Our starting design is a helical minibinder of 72 residues, which lays its second and third helices across the β-strands of LptA, a periplasmic lipopolysaccharide transport protein from unclassified Gammaproteobacteria.

The target: MSTAEDQVFKYLLFGLLFPVKGSGLESDQWQPIRIQADSAEIIEERGLSIYKGDVSIVQGSLQINAETVEIKSEDRKILEVLALSNVGSKKLARFRQTLSNDGEEIFAEAKKISYMVQEGHLTLNGQAKLEQREDIFSGEMLFYDINRGSVNLESGSPKGRINMTISPKEKL

The starting binder: DREAFFRRIRESFRRAYEANKREIRDDPRPLFKLALEQYNRVTENASEEEAREVVDFLWDLYLEFFRELRRE

The binder's Phe32 and Trp59 cover the middle of the site, around target Thr123 and Met141, with salt bridges toward the edges. Every structure here is computed, and every verdict on binding comes from a prediction about the interface, never a measurement. Substitutions are always in the binder, and the partners they touch belong to the target. Each mutant is built from, and compared with, the best design so far, the incumbent.

We begin with Val55Ile and Arg67Ala. The valine rests on target Met141, and the arginine forms a salt bridge with Glu80. Predicted affinity falls, and the model cannot place the binder reliably. Extra bulk at 55 or the missing bridge could be responsible.

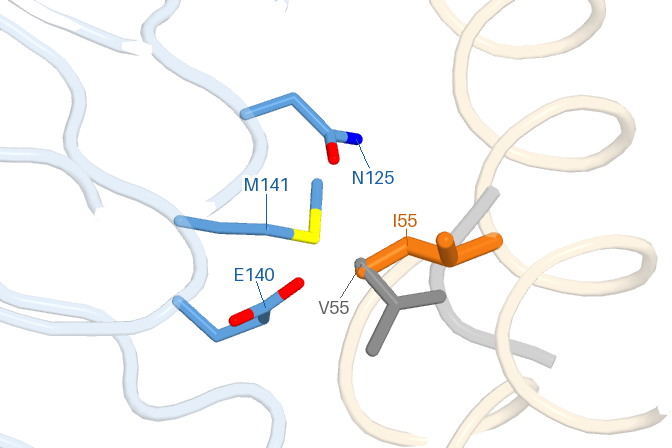
Val55Ile beside target Asn125, Glu140 and Met141, with the old side chain gray, the new one orange and target residues blue. These views use one predicted model apiece and draw its polar contacts as dashes; the description keeps to bonds found in a majority of the models.

Next come Arg29Gln and Phe66Glu. The arginine lies against Phe143 and the similarly charged Arg148; the phenylalanine touches Met116 and Glu119. This mutant is less likely to bind, by the model, and its position is uncertain. Putting a carboxylate beside Glu119 is a plausible cause.

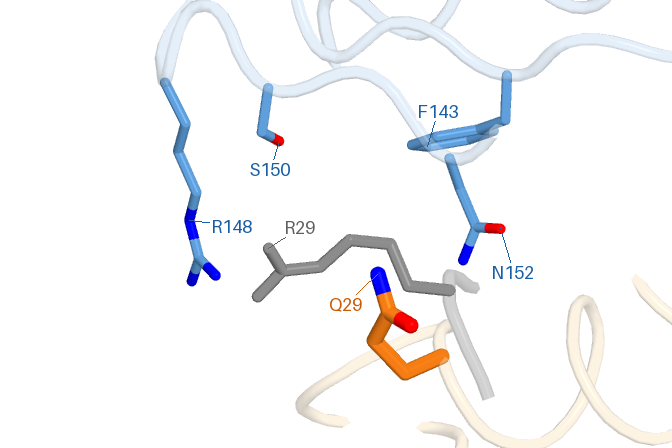
Arg29Gln, superimposed on the incumbent's pose, near target Phe143 and Arg148.

Now take Phe32Tyr with Ala46Gly. Phe32 sits among Thr123, Met141, Leu142 and Phe143, while Ala46, in a loop, grazes Lys159. The predicted effect is negative, with no dependable docking. The largely nonpolar patch may resist a hydroxyl, or glycine may loosen the loop.

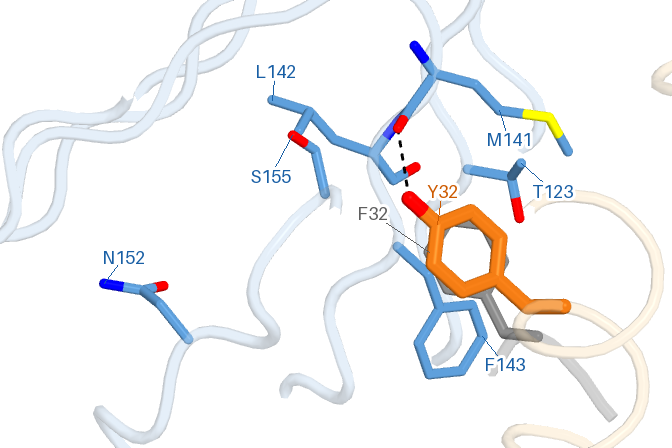
Phe32Tyr among target Thr123, Met141, Leu142 and Phe143.

Phe66Tyr adds a hydroxyl to the ring lying against Met116 and Glu119. Predicted affinity rises, and this becomes the incumbent. The tyrosine keeps both contacts and hydrogen-bonds to His121, so the gain probably comes from adding a polar link without giving up the ring.

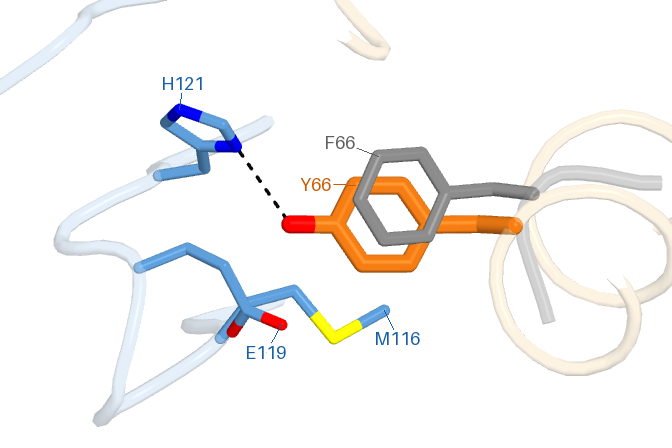
Phe66Tyr with target Met116, Glu119 and His121.

Phe6Lys changes a residue in the first helix that has no lasting contact with the target. Predicted affinity falls sharply, and no trustworthy complex emerges. Interface contacts don't explain this; perhaps the phenylalanine supports the binder's own fold.

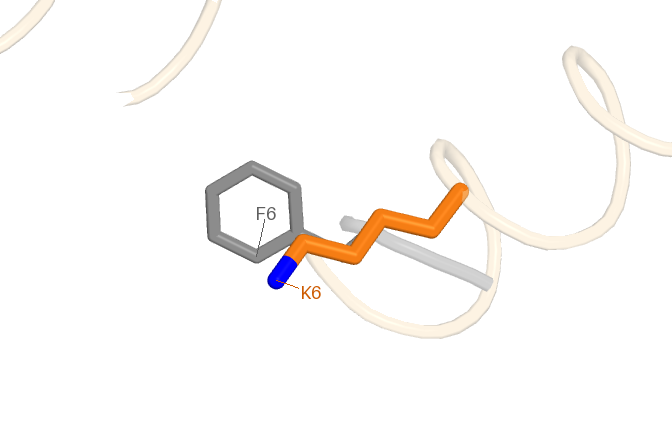
Phe6Lys, with no target residue near enough to draw.

Val55Gly, Asp56Ser and Trp59Phe arrive together on the third helix. Val55 touches Met141, Asp56 bonds to Lys112 and Asn125, and Trp59 reaches from Leu82 across to Met141. The predicted effect is strongly positive, and we carry all three forward. The Gly55 backbone hydrogen-bonds to Asn125, Ser56 hydrogen-bonds to Lys112, and Phe59 settles against Lys112, Thr123, Leu124 and Asn125. Binder Asp60 now supplies the salt bridge to Lys112. Smaller side chains may let the helix sit closer, though no single substitution can claim the credit.

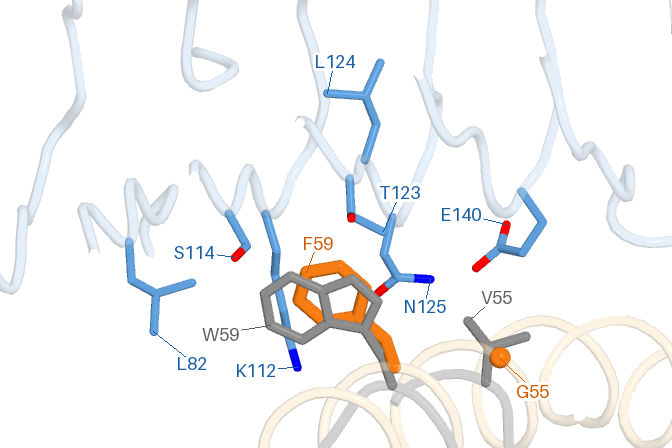
Trp59Phe and Val55Gly near target Lys112, Thr123, Leu124 and Asn125.

Consider Asp1Ser, Glu48Asp and Arg52Glu. Asp1 has no steady partner, Glu48 leans on Lys159, and Arg52 brushes Glu140. Predicted affinity is essentially unchanged, so the incumbent stays. Asp48 forms a salt bridge with Lys159 and Glu52 with Lys111, but such pairs may gain little over contact with water.

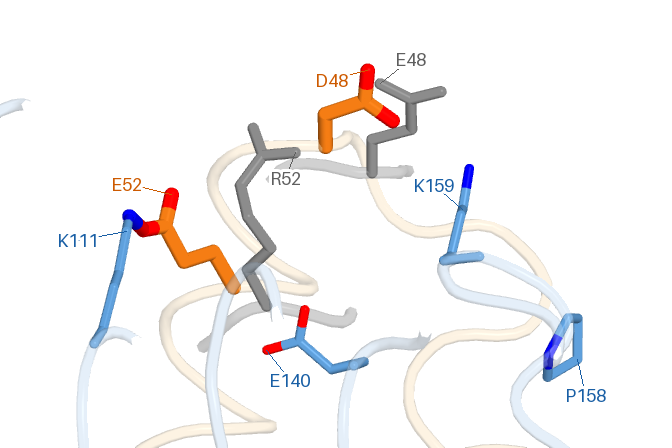
Arg52Glu and Glu48Asp near target Lys111, Glu140 and Lys159.

Arg29Gln and Glu48Asp return, this time with Tyr39Lys. Arg29 still adjoins Phe143 and Arg148, and Glu48 adjoins Lys159. Tyr39 covers Glu140, Met141 and Gly156 and hydrogen-bonds to the Ser157 backbone. The combination is expected to reduce affinity. Gln29 keeps Phe143, Asp48 loses its partner, and Lys39 only skims the surface; the Gly55 hydrogen bond also disappears. Losing the tyrosine's broad contact seems the likeliest cause.

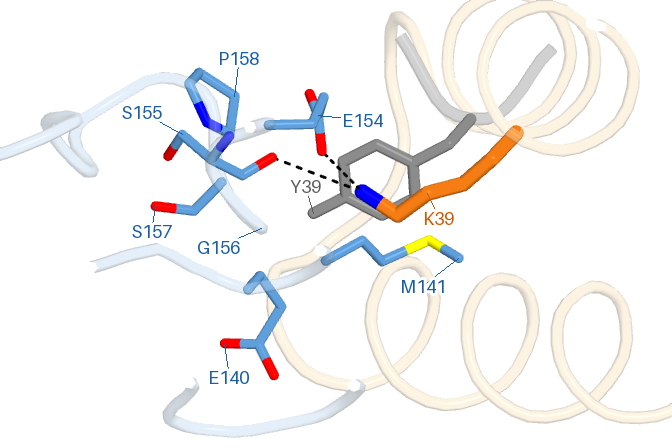
Tyr39Lys near target Glu140, Met141, Gly156 and Ser157.

Arg29Ala with Pro30Glu replaces that same arginine beside Phe143 and Arg148, along with a proline that has no regular target contact. This mutant is more likely to bind, by the model, and takes over as incumbent. Ala29 still touches Phe143, while Glu30 finds no partner. Relief of repulsion from Arg148 may help, as may a change in the helix itself. Both Gln29 mutants also removed the charge and fared worse, though each carried other substitutions.

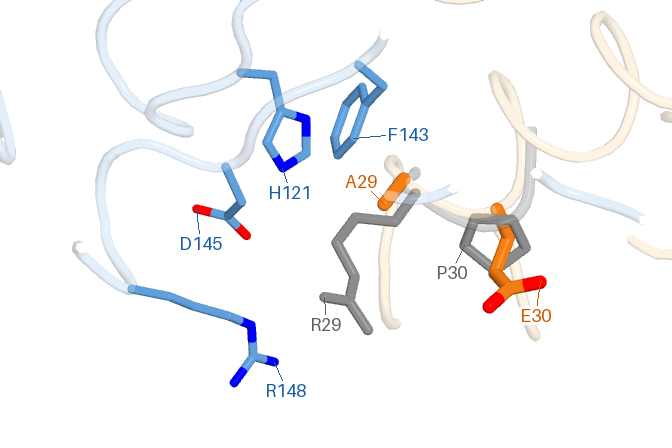
Arg29Ala and Pro30Glu near target Phe143 and Arg148.

We turn to Lys33Glu, Asn40Tyr and Phe59Leu. Lys33 just reaches Glu154, Asn40 skirts the loop around Lys159, and Phe59 lies centrally on Thr123 and its neighbors. Predicted affinity falls steeply, and the binder's placement is unresolved. Leucine may fill the center poorly, though a negative charge near Glu154 or bulk against the loop could also hurt.

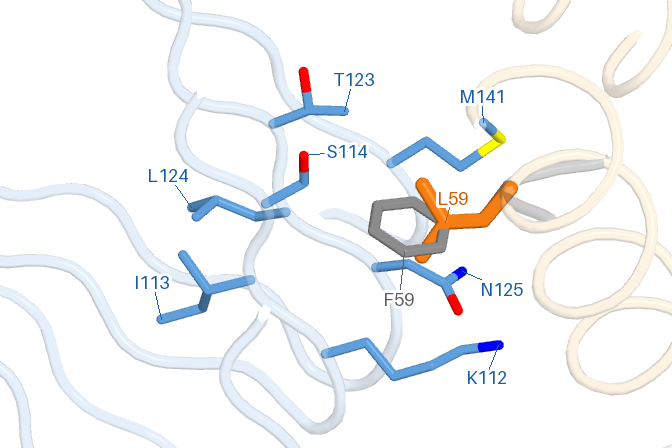
Phe59Leu, overlaid on the incumbent's pose, near target Lys112, Thr123, Leu124 and Asn125.

In Ala29Val, Arg52Tyr and Arg70Gly, the outgoing residues are an alanine on Phe143, an arginine near Lys111, and an arginine that touches Leu79 and pairs with Glu80. The predicted effect is strongly negative. Val29 adds Asn152 and Tyr52 rests on Lys111, but Gly70 contacts nothing, and Tyr66 loses a hydrogen bond it had been making to Glu119. Glycine may both remove an anchor and fray the helix end.

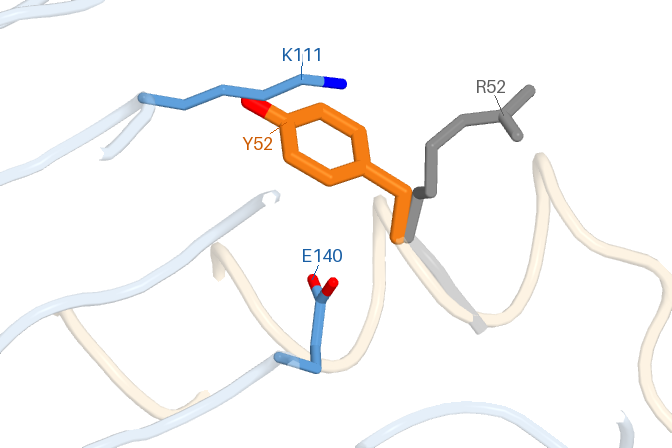
Arg52Tyr beside target Lys111 and Glu140.

Lys33Gln, alone, replaces the lysine that lightly touches Glu154. It is expected to reduce affinity. Gln33 has no stable partner, binder Pro28 leaves His121, and Arg70 switches its salt bridge from Glu80 to Glu119. That suggests a shift in seating, which so faint an original contact hardly explains.

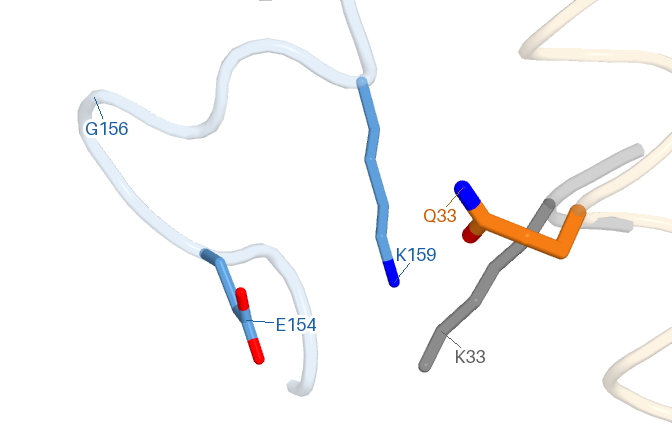
Lys33Gln near target Glu154, Gly156 and Lys159.

Arg52Glu by itself reverses the charge next to Lys111. The predicted effect is neutral, and we keep the incumbent. Glu52 now lies near Glu140, apparently trading one repulsion for another.

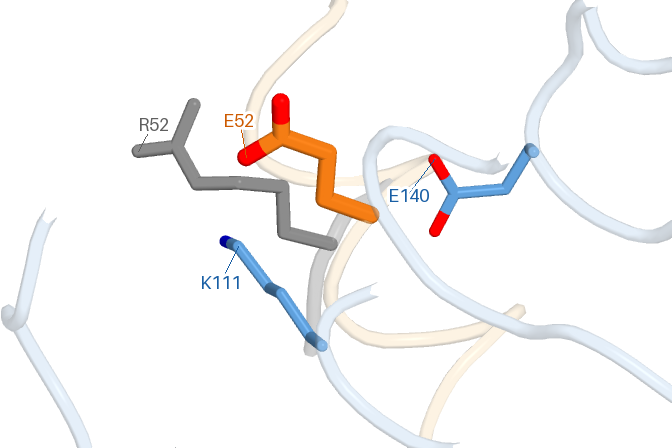
Arg52Glu with target Lys111 and Glu140.

Then we have Glu37His, Gly55Thr and Arg70Phe. Glu37 has no fixed partner, Gly55 makes its backbone bond to Asn125, and Arg70 holds Leu79 and Glu80. This mutant is much less likely to bind, by the model. His37 grazes Glu154, Phe70 moves to Glu119, and Thr55 presses on Glu140 and Met141, which Tyr39 no longer covers. The Asn125 bond is gone and Phe59 leaves Leu124, so threonine may be propping the helix away, compounding the lost salt bridge.

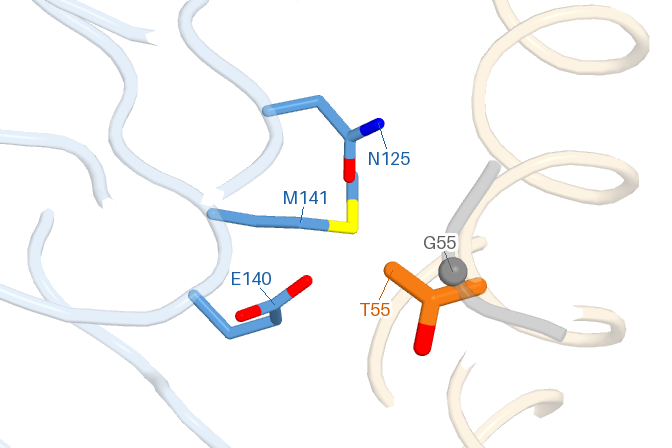
Gly55Thr near target Asn125, Glu140 and Met141.

Another mutant combines Asp27Ala, Lys33Arg and Tyr62Phe. Asp27 and Lys33 make glancing contact with His121 and Glu154, respectively, while Tyr62 rests on Thr123 and hydrogen-bonds to it. Predicted affinity falls. Ala27 and Arg33 have no steady partners, and Phe62 touches Thr123 and Phe143 without the hydrogen bond. Tyr66 also loses its bond to Glu119. The missing hydroxyl is a reasonable suspect, although changing Lys33 has already proved costly on its own.

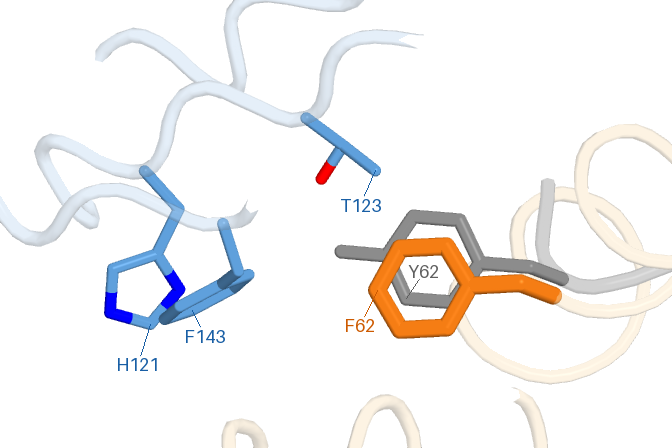
Tyr62Phe near target His121, Thr123 and Phe143.

Asp27Gln, Phe32Met and Tyr66Arg alter the light touch on His121, the ring on the Met141 to Phe143 strand, and the tyrosine bonded to Glu119 and His121. Together they are expected to reduce affinity greatly. Gln27 loses contact, and Met32 keeps only Thr123 and Phe143. Arg66 stays on Met116 and forms a salt bridge with Glu119, but gives up His121. Flexible chains seem poor replacements for these rings.

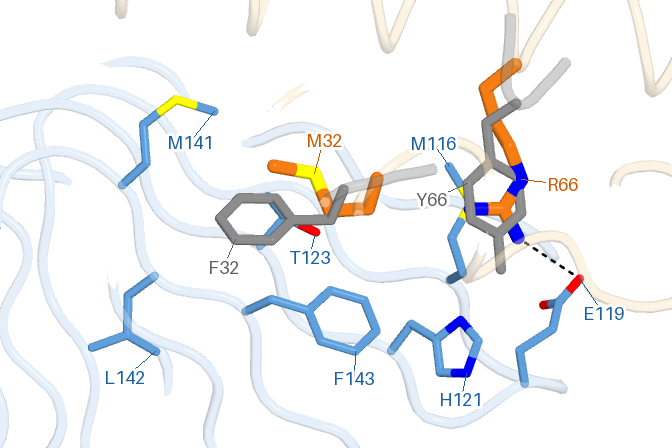
Phe32Met and Tyr66Arg near target Met116, Glu119, His121, Met141 and Phe143.

Pro28Ala, Ala29Gly and Ser56Arg replace residues that meet His121, Phe143 and Lys112, respectively. Predicted affinity falls a long way. Ala28 and Gly29 hardly reach the target, Arg56 merely brushes Asn125, and Arg70 loses its bridge to Glu80. Thinner packing may combine with the cost of bringing a positive charge toward Lys112.

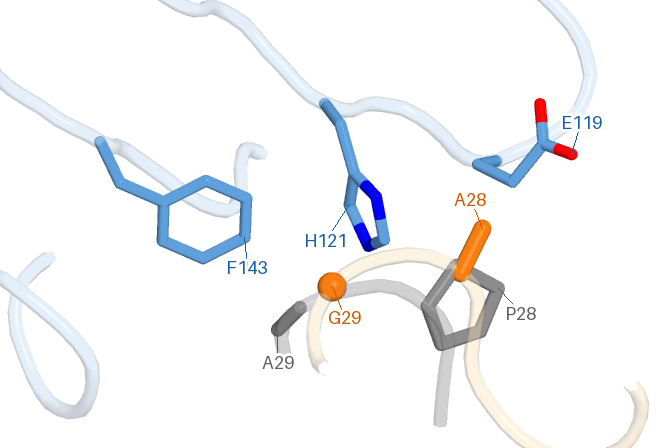
Ala29Gly and Pro28Ala near target Glu119, His121 and Phe143.

The best design therefore carries Arg29Ala, Pro30Glu, Val55Gly, Asp56Ser, Trp59Phe and Phe66Tyr. Its interface is modelled with confidence, and it is much more likely to bind than the starting design, by the model.

Its sequence: DREAFFRRIRESFRRAYEANKREIRDDPAELFKLALEQYNRVTENASEEEAREVGSFLFDLYLEFYRELRRE

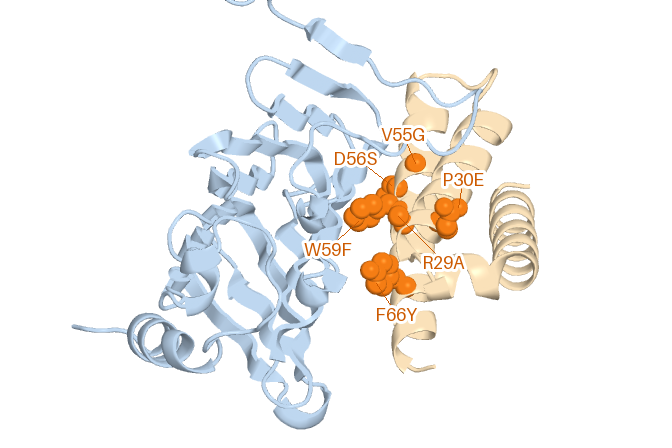
The final complex, with the target pale blue, the binder pale orange and side chains that differ from the start as orange spheres.

So what does this target want? The predictions favor an aromatic center on the binder: Phe32 over target Met141 to Phe143, and Phe59 over Lys112 and Thr123 to Asn125. Around it they favor tyrosines, with Tyr39 covering Glu140 and Met141, Tyr62 bonding to Thr123, and Tyr66 bonding to His121 and Glu119. They prefer compact residues where the helices approach the strands: Pro28, Ala29, Gly55 and Ser56. Binder Asp60 pairs with target Lys112, and Arg67 and Arg70 with Glu80, while either charge serves at 52.

The predictions argue against bulk at 55, positive charge at 56, glycine at 29 or 70, and trading interface rings for flexible chains. Most of these lessons come from combined substitutions and remain tentative. The single substitutions support tyrosine at 66 and keeping Phe6 and Lys33, even though those two have little or no contact with the target.